Target, glycine cleavage system protein H from Eubacteriales: MKVKRGLFYTASHEWVDFMPDGTARVGISDFVPQKRGKISFLNLCDEGEYYQSGEVIGDAEAFKGVWDISAPVSGTVLRINDDLLDDPQSINSDPYGSWLVEFGDAERGSGLMTAQEYCKYLGKEAEMI

Starting minibinder: SEEEEEEDRRETIEAHEILVELMIELRRKIRKNPGDKLAAEAFDRGSKIRKLIIYNGFRHAVDSPEFKEFLAVIEQTERALAA

Folding the sequences together gives this model.
Amino acid sequence: MKVKRGLFYTASHEWVDFMPDGTARVGISDFVPQKRGKISFLNLCDEGEYYQSGEVIGDAEAFKGVWDISAPVSGTVLRINDDLLDDPQSINSDPYGSWLVEFGDAERGSGLMTAQEYCKYLGKEAEMI
Amino acid sequence: SEEEEEEDRRETIEAHEILVELMIELRRKIRKNPGDKLAAEAFDRGSKIRKLIIYNGFRHAVDSPEFKEFLAVIEQTERALAA
């Protein structure tokens, strides 16, 4: 189970990539396809919507269940990755290249972990990359 | 029987894959025309069917009135495109 350096992580397995211009890209970590099953479908929020950190912004569907995706930051949704919505299986092979949502004026939520902290949170099966 | 159980599993996997492809196509259609109410209704109903399959199984989902209603909306969507 891979953990990418340079990202921040939530306890609910979202990753965040903060940009210098104040935007942030959000995705789901490798934990999800590895432990919750191969992702087959995504449901995401709409552009222009505002979310507080912790609020549900979508869900990921696998054969065995559906899991919520929560906002790791507070901010307004600037973009949705339509290419990923049209090919959700990309998460299964490249979760850290498969951004879901881009927030503007992103404010960090509480409880964000560094990659090192997230590796400790996941335990011995985690491998930092 | 074991043969019936194996066939049900195979049908469930096949139905799930077909439904995923249809849902992606419906979302593309809505993206091109956000005012397409039939496609939006079909997408909403298809999302409920996916959840029935995931949590209750294929046989339960296809025998449900929700599935029959979904198919009816899909047929209407296809007829609207042909007109």
């Amino acid at each position: 189970m891979k953990v990418k350096r340079g990202l921040f992580y939530t306890a609910s397995h979202e990753w965040v990539d903060f940009m210098p211009d104040g935007t942030a890209r959000v995705g789901i970590s490798d934990f999800v396809p590895q432990k919750r099953g191969k992702i087959s479908f995504l449901n995401l929020c709409d552009e222009g919507e505002y979310y507080q950190s912790g609020e549900v912004i979508g869900d990921a569907e696998a054969f065995k269940g559906v899991w919520d995706i929560s906002a790791p930051v507070s901010g307004t949704v600037l973009r949705i990755n339509d290419d990923l919505l049209d090919d959700p299986q990309s998460i299964n092979s490249d979760p850290y290249g498969s951004w879901l949502v881009e927030f503007g004026d992103a404010e960090r939520g509480s409880g964000l972990m560094t990659a090192q902290e997230y590796c400790k949170y996941l335990g011995k099966e985690a491998e930092m990359i | 029987s074991e043969e019936e159980e194996e066939e049900d599993r195979r049908e469930t996997i096949e139905a799930h894959e077909i439904l995923v492809e249809l849902m992606i196509e419906l979302r593309r259609k809505i993206r091109k025309n956000p005012g397409d109410k039939l496609a939006a209704e079909a997408f909403d109903r298809g999302s409920k069917i996916r959840k029935l399959i995931i949590y209750n199984g294929f046989r339960h989902a296809v025998d449900s009135p929700e599935f029959k209603e979904f198919l009816a909306v899909i047929e209407q969507t296809e007829r609207a495109l042909a007109a």

All structures and outcomes described here were computed, by predicting each complex and assessing its interface, and none was measured.

## Design 1

The starting binder, which served as the first reference, received valine in place of Ile24, proline in place of Ile54 and phenylalanine in place of Tyr55. Ile24, on helix 1, had touched target Phe41, Asp86 and Pro88; on helix 2, Ile54 had met target Gly65, and Tyr55 had hydrogen-bonded to the backbone of target Val66.

The result was a predicted loss. Val24 no longer reached Pro88, Pro54 made no lasting contact, and Phe55, lacking the hydroxyl, lay against target Phe63 instead. Proline may have distorted helix 2, although its effect was not isolated.

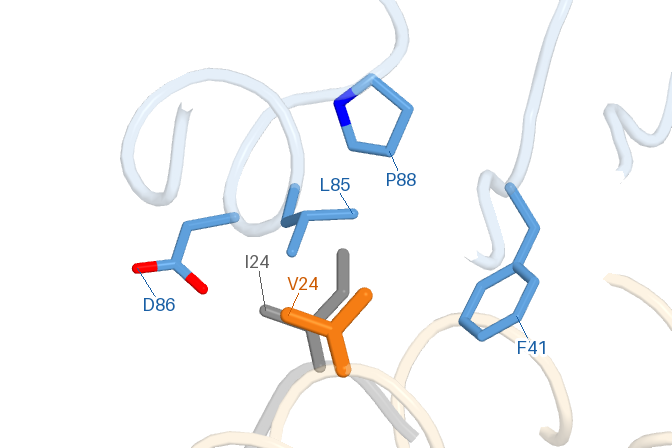
Valine (orange) in place of binder Ile24 (gray), with target Phe41, Leu85, Asp86 and Pro88 (blue). These views use one predicted model apiece and draw its polar contacts as dashes; the text goes by what most predictions agree on, which may be fewer bonds.

## Design 2

Tryptophan was put in place of binder Arg27, a helix 1 residue that had rested against target Phe41 and Leu85 and hydrogen-bonded to the backbone of target Leu42 and Leu85.

Predicted affinity was far lower, and the complex could not be modelled reliably. A rigid, bulky indole probably could not mimic arginine, whose flexible chain and branched tip can supply hydrogen bonds to separate backbone carbonyls.

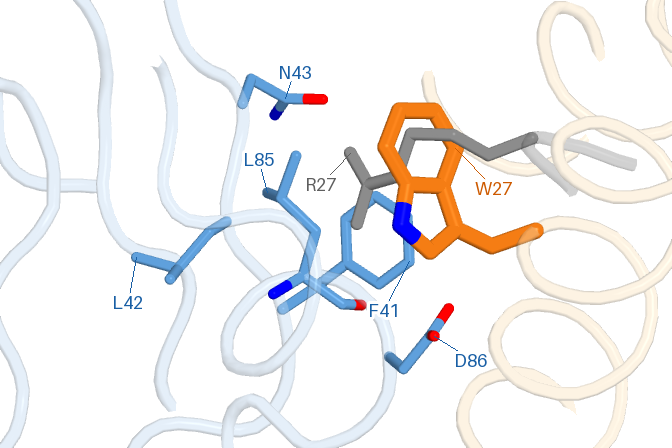
Tryptophan in place of binder Arg27, with target Phe41, Leu42, Asn43, Leu85 and Asp86.

## Design 3

This design carried aspartate in place of binder Tyr55, which had leaned on target Val66 and bonded to its backbone.

It performed about as well as the reference in silico and was not kept. Asp55 made no lasting contact and binder Ile54 left target Gly65, while binder His16 gained a hydrogen bond to target Glu61. The tyrosine's contacts were apparently dispensable or offset elsewhere.

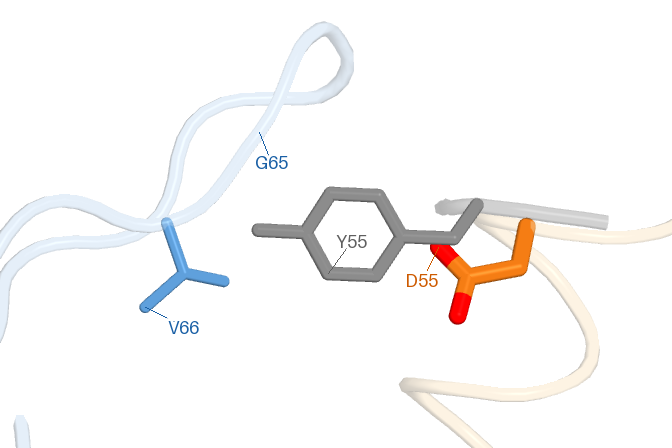
Aspartate in place of binder Tyr55, with target Gly65 and Val66.

## Design 4

The binder took lysine in place of Arg31, aspartate in place of Phe43 and leucine in place of Ile54. Arg31, on helix 1, had formed salt bridges with target Asp82 and Asp86. Phe43, on helix 2, had touched target Phe41, and Ile54 target Gly65.

A large predicted loss followed. Lys31 paired only with Asp86, Asp43 grazed target Phe41 and Asn43, and Leu54 met target Phe63 and Gly65. Binder Arg27 also let go of target Leu85. Both the missing salt bridge and a charge beside an aromatic ring plausibly contributed.

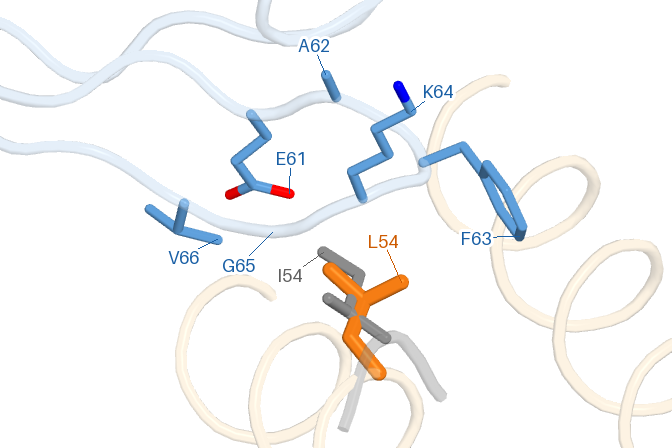
Leucine in place of binder Ile54, with target residues Glu61 through Val66.

## Design 5

Valine was introduced in place of binder Leu26, a helix 1 residue with no sustained target contact.

This was a far better predicted binder and became the reference. Val26 did not engage the target either, so the contacts did not explain the gain. A smaller side chain might have let the binder's helices settle differently beside Arg27.

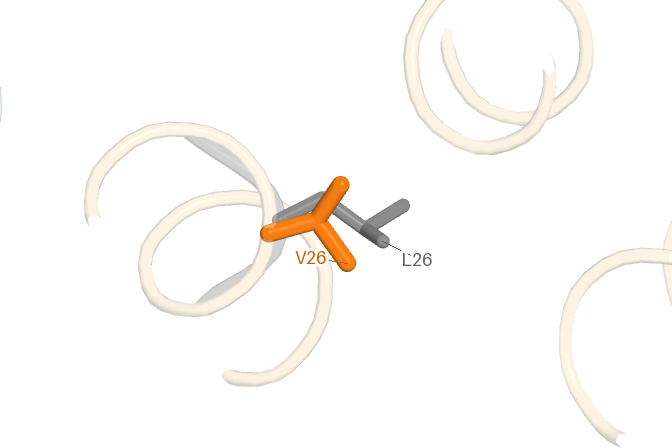
Valine in place of binder Leu26, with no target residue near enough to draw.

## Design 6

The binder replacements were asparagine in place of Met23 on helix 1, aspartate in place of Asn33 in a loop, and tyrosine in place of Phe67 on helix 3. Only Met23 had consistently touched the target, at Phe41.

The design outperformed the reference in silico, and all three replacements were carried forward. Asn23 still met Phe41, while Asp33 and Tyr67 stayed off the interface. Binder Lys51 gained a salt bridge to target Asp59 and contacts with target Glu61 and Val66, whereas binder Tyr55 lost its backbone hydrogen bond and its contact with target Gly65. The newly engaged lysine may have helped, but no single replacement could be credited.

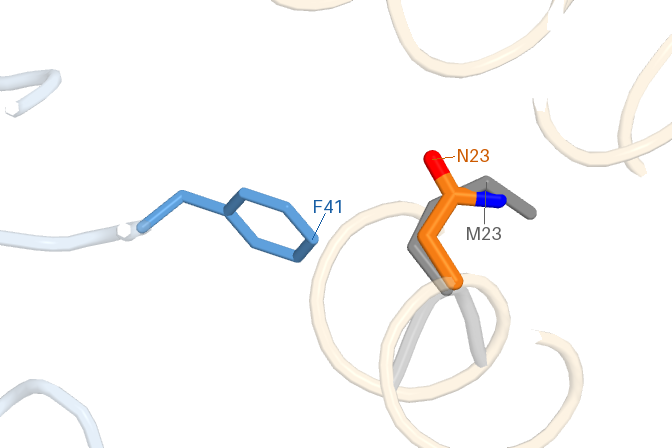
Asparagine in place of binder Met23, with target Phe41.

## Design 7

Leucine returned in place of binder Val26, together with lysine in place of His60 in a binder loop. Neither old residue had held a contact with the target.

Predicted affinity was lower. Both new residues stayed off the interface, but binder helix 1 gained contacts with target Ser40 and Phe63, while helix 2 lost some with target Glu61 and Val66. This fitted an indirect benefit of valine at position 26, though Lys60 may have shared in the loss.

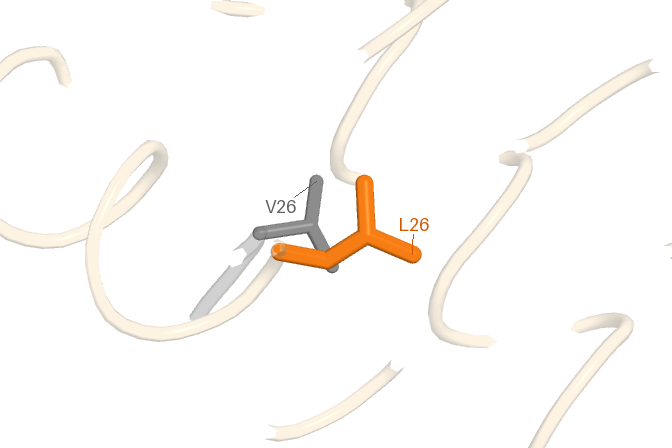
Leucine in place of binder Val26, with no target residue within drawing range.

## Design 8

The binder had phenylalanine in place of Ile13 and glycine in place of Arg50. Ile13, on helix 1, had made no stable contact. Arg50, on helix 2, had lain against target Phe41, hydrogen-bonded to target Asn43 and formed a salt bridge with target Glu61.

The pair gave a large predicted loss, with no dependable binding geometry. Glycine removes the side chain and tends to weaken helices, making it the likelier cause, although Phe13 was not tested alone.

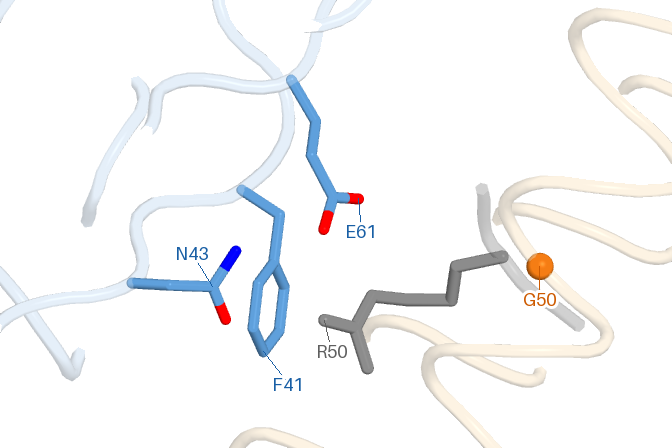
Glycine in place of binder Arg50, overlaid on the earlier design's pose, with target Phe41, Asn43 and Glu61.

## Design 9

Binder helix 2 received methionine in place of Phe43, serine in place of Lys51 and alanine in place of Ile54. Phe43 had touched target Phe41; Lys51 had engaged target Asp59, Glu61 and Val66; and Ile54 had nestled among target Glu61, Ala62, Gly65 and Val66.

This design underperformed by a wide margin in silico, and its placement on the target was uncertain. Losing an aromatic ring, a positive charge and hydrophobic bulk together probably left helix 2 with too little grip.

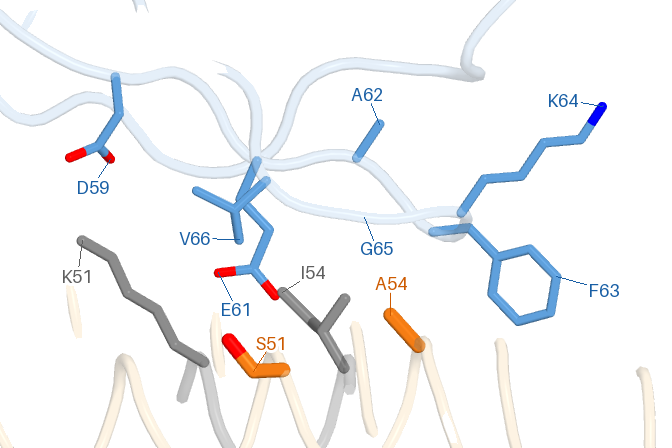
Alanine in place of binder Ile54 and serine in place of Lys51, with target Asp59 and Glu61 through Val66.

## Design 10

Histidine in place of Ile13, glutamine in place of Val20 and asparagine in place of Phe43 were combined in the binder. Ile13 had been off the interface, whereas Val20, on helix 1, and Phe43 had both touched target Phe41.

The result was a much poorer predicted binder, without a trustworthy model of the complex. Making two more neighbours of Phe41 polar may have spoiled the ring's hydrophobic surroundings.

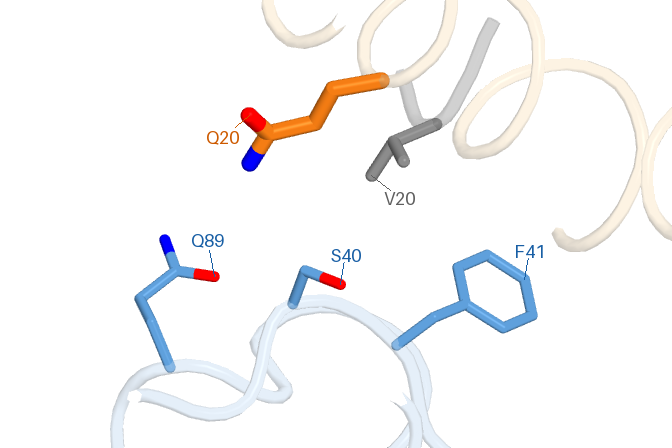
Glutamine in place of binder Val20, overlaid on the earlier design's pose, with target Ser40, Phe41 and Gln89.

## Design 11

Phenylalanine stood in place of binder Ile24, which had contacted target Phe41, Asp86 and Pro88.

Predicted affinity was essentially unchanged, and the reference was retained. Phe24 kept the contacts with Phe41 and Pro88 but not Asp86. The site seemed to accommodate a larger hydrophobic group without rewarding it.

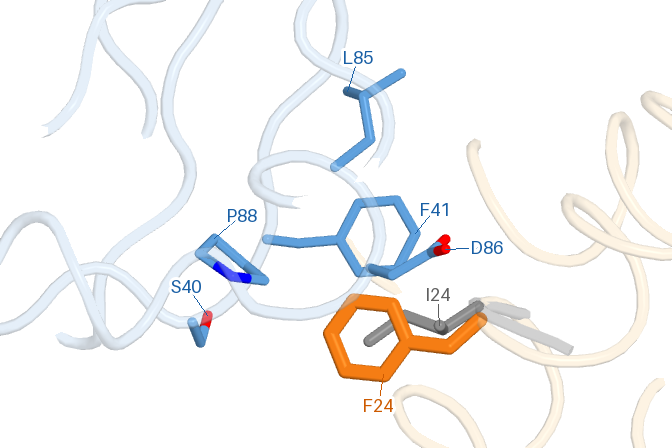
Phenylalanine in place of binder Ile24, with target Ser40, Phe41, Leu85, Asp86 and Pro88.

## Design 12

The sole replacement was glutamine in place of binder Arg50, the partner of target Phe41, Asn43 and Glu61.

The predicted loss was large. Gln50 only brushed Phe41 and made neither the hydrogen bond nor the salt bridge. Binder Lys51 also lost its bridge to target Asp59, and binder Phe58 its contact with target Phe63. Polarity alone appeared insufficient here, suggesting a need for arginine's reach and charge.

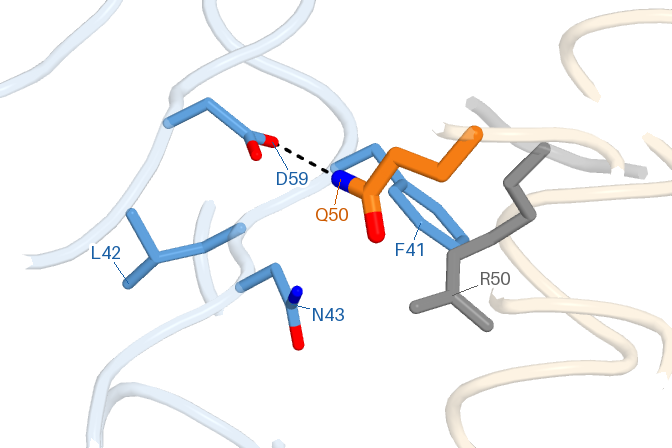
Glutamine in place of binder Arg50, with the old binder overlaid on the new pose beside target Phe41, Leu42, Asn43 and Asp59.

## Design 13

This binder carried methionine in place of Val20, serine in place of Arg31 and asparagine in place of Arg50. Val20 had touched target Phe41, Arg31 had paired with target Asp82 and Asp86, and Arg50 had engaged target Phe41, Asn43 and Glu61.

Predicted affinity fell sharply, and no convincing bound arrangement emerged. Short, neutral side chains presumably could not replace the salt bridges to two separate acidic patches.

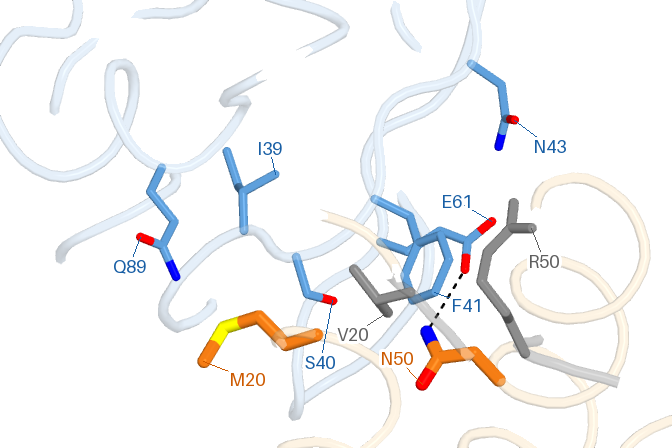
Asparagine in place of binder Arg50 and methionine in place of Val20, with target residues including Ser40, Phe41, Asn43 and Glu61.

## Design 14

The binder received leucine in place of Val20, glutamine in place of Arg27 and proline in place of Phe58. Val20 and Arg27 had touched target Phe41, with Arg27 also bonding to the backbone of target Leu42 and Leu85. Phe58, in a loop, had met target Phe63.

It was a far poorer predicted binder. Leu20 touched target Ser40 and Phe41, and Pro58 still met Phe63. Gln27 kept Phe41 and Leu42 but lost Leu85, which binder Arg31 now touched. The missing backbone bond was a plausible cause, though the other replacements could not be excluded.

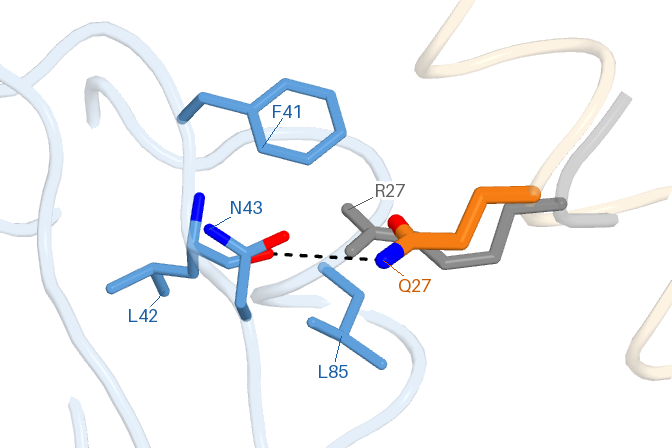
Glutamine in place of binder Arg27, with target Phe41, Leu42, Asn43 and Leu85.

## Design 15

Alanine was set in place of binder Arg31, which had formed salt bridges with target Asp82 and Asp86.

The design underperformed in silico. Ala31 made no lasting contact, and the other contacts were unchanged. The cost therefore probably came from leaving these two aspartates, a helical turn apart, without their shared partner.

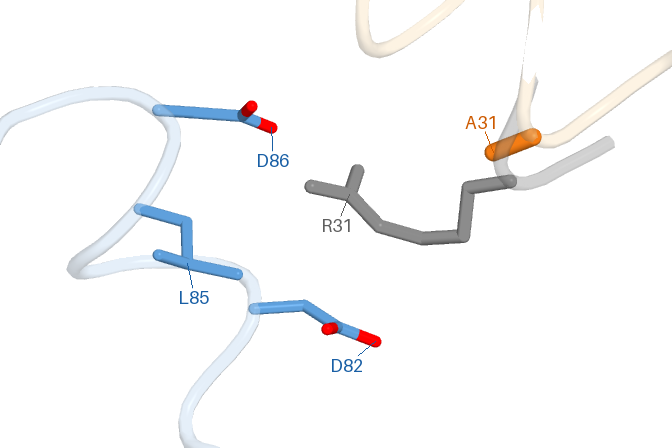
Alanine in place of binder Arg31, with target Asp82, Leu85 and Asp86.

## Design 16

The binder took phenylalanine in place of His16 and leucine in place of Phe70. His16, on helix 1, had only skimmed target Ser40, and Phe70, on helix 3, had been off the interface.

The pair produced a predicted gain, and this design became the reference. Phe16 lay against target Phe63, Leu70 remained off the interface, and binder Val20 loosened its contact with target Phe41. Aromatic packing against the target loop was a likely benefit, but an indirect contribution from Leu70 remained possible.

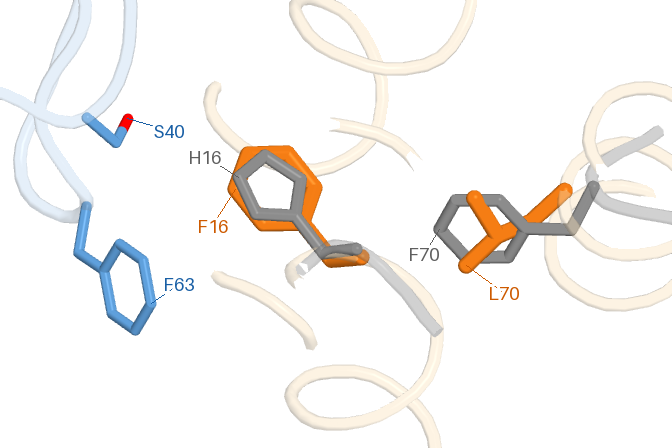
Phenylalanine in place of binder His16 and leucine in place of Phe70, with target Ser40 and Phe63.

## Design 17

Phenylalanine in place of binder Arg28 was paired with leucine in place of binder Arg50. Arg28, on helix 1, had formed a salt bridge with target Asp86; Arg50 had formed one with target Glu61 while resting on target Phe41.

Predicted affinity was much lower, and the binder could not be positioned with confidence. Hydrophobic side chains cannot pair with carboxylates, and design 12 suggested that removing Arg50 might alone have been enough.

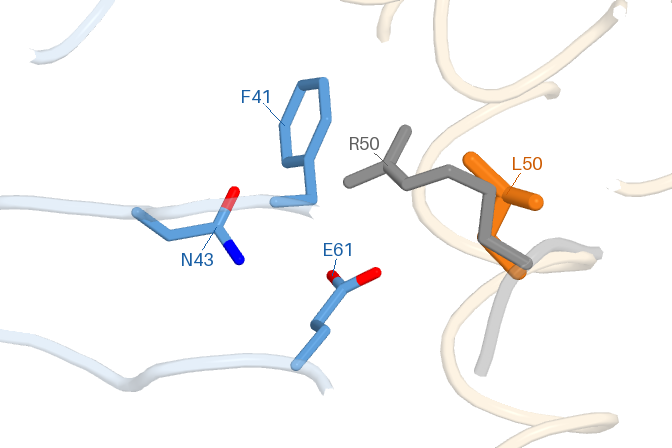
Leucine in place of binder Arg50, overlaid on the earlier design's pose, with target Phe41, Asn43 and Glu61.

## Design 18

The binder had valine in place of Ile24 and lysine in place of Arg28. Ile24 had touched target Phe41, Asp86 and Pro88, and Arg28 had paired with the same aspartate.

There was no appreciable predicted change, and neither replacement was kept. Val24 preserved the isoleucine's contacts, Lys28 touched Asp86 without a salt bridge, and binder Arg50 gained a hydrogen bond to target Asn43. Both positions seemed tolerant of similar chemistry.

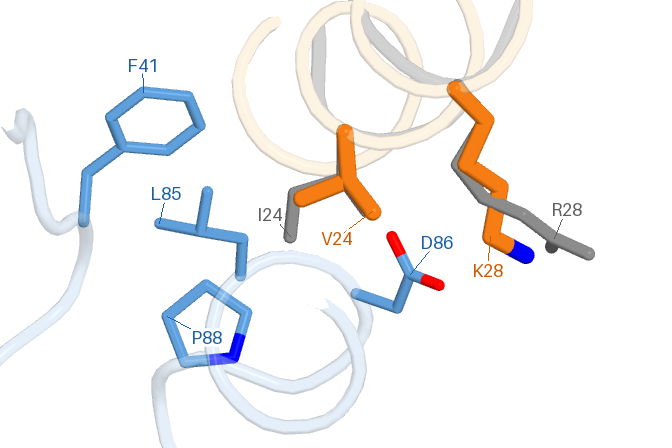
Valine in place of binder Ile24 and lysine in place of Arg28, with target Phe41, Leu85, Asp86 and Pro88.

## Design 19

The binder replacements were threonine in place of Val20, histidine in place of Arg31 and valine in place of Ile54. Val20 had grazed target Ser40 and Phe41, Arg31 had bridged target Asp82 and Asp86, and Ile54 had contacted target Glu61, Gly65 and Val66.

The combination brought a large predicted loss. Thr20 remained marginal, His31 scarcely reached Asp82 and formed no salt bridge, and Val54 lost Glu61. Because alanine at position 31 had cost less, the missing salt bridges probably explained only part of the decline.

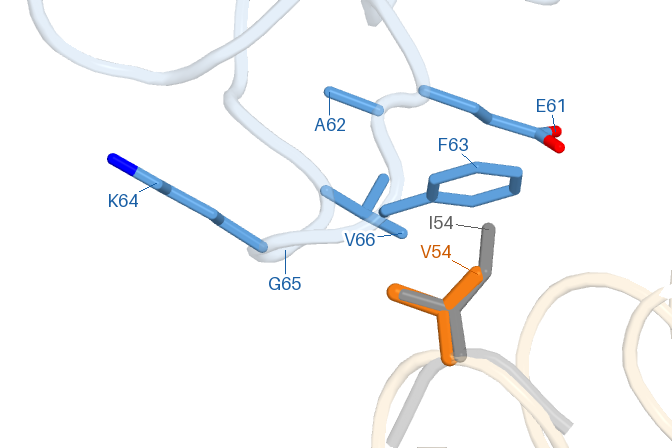
Valine in place of binder Ile54, with target residues Glu61 through Val66.

## The best design and what the predictions favored

Design 16 was the best overall and a far better predicted binder than the start. It carried phenylalanine in place of His16, asparagine in place of Met23, valine in place of Leu26, aspartate in place of Asn33, tyrosine in place of Phe67 and leucine in place of Phe70, and its interface was modelled with confidence.

Final sequence: SEEEEEEDRRETIEAFEILVELNIEVRRKIRKDPGDKLAAEAFDRGSKIRKLIIYNGFRHAVDSPEYKELLAVIEQTERALAA

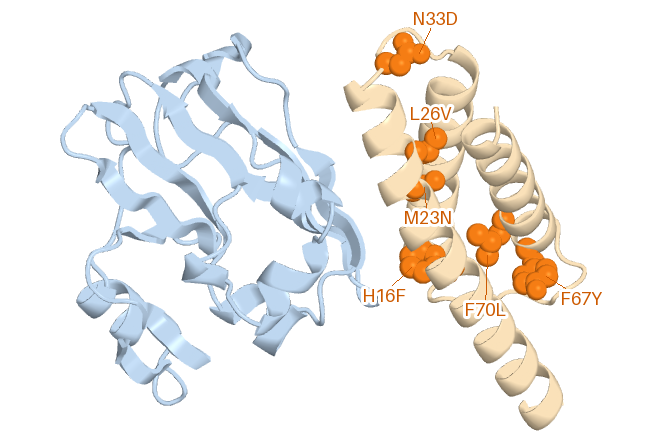
The final complex, with the target in pale blue, the binder in pale orange and side chains that differ from the start as orange spheres.

The predictions favored a binder that surrounded target Phe41 and extended long, positively charged side chains to the polar groups around it. Single replacements supported three binder arginines: Arg27 for the backbone of target Leu42 and Leu85, Arg50 for target Phe41 and Glu61, and, with a smaller effect, Arg31 for target Asp82 and Asp86.

Combined replacements suggested, less directly, a preference for binder Phe43 against target Phe41, binder Lys51 beside target Asp59, binder Ile54 against target Glu61, Gly65 and Val66, and binder Phe16 against target Phe63. Binder position 24 accepted hydrophobic residues of different sizes, position 28 tolerated lysine, and position 55 tolerated aspartate in the starting design. Away from the interface, valine was strongly favored over leucine at binder position 26.

The predictions disfavored shortening or neutralizing the three key arginines, or putting tryptophan at position 27. Polar residues at binder position 43 and proline in helix 2 also appeared best avoided, although each was seen only alongside other replacements.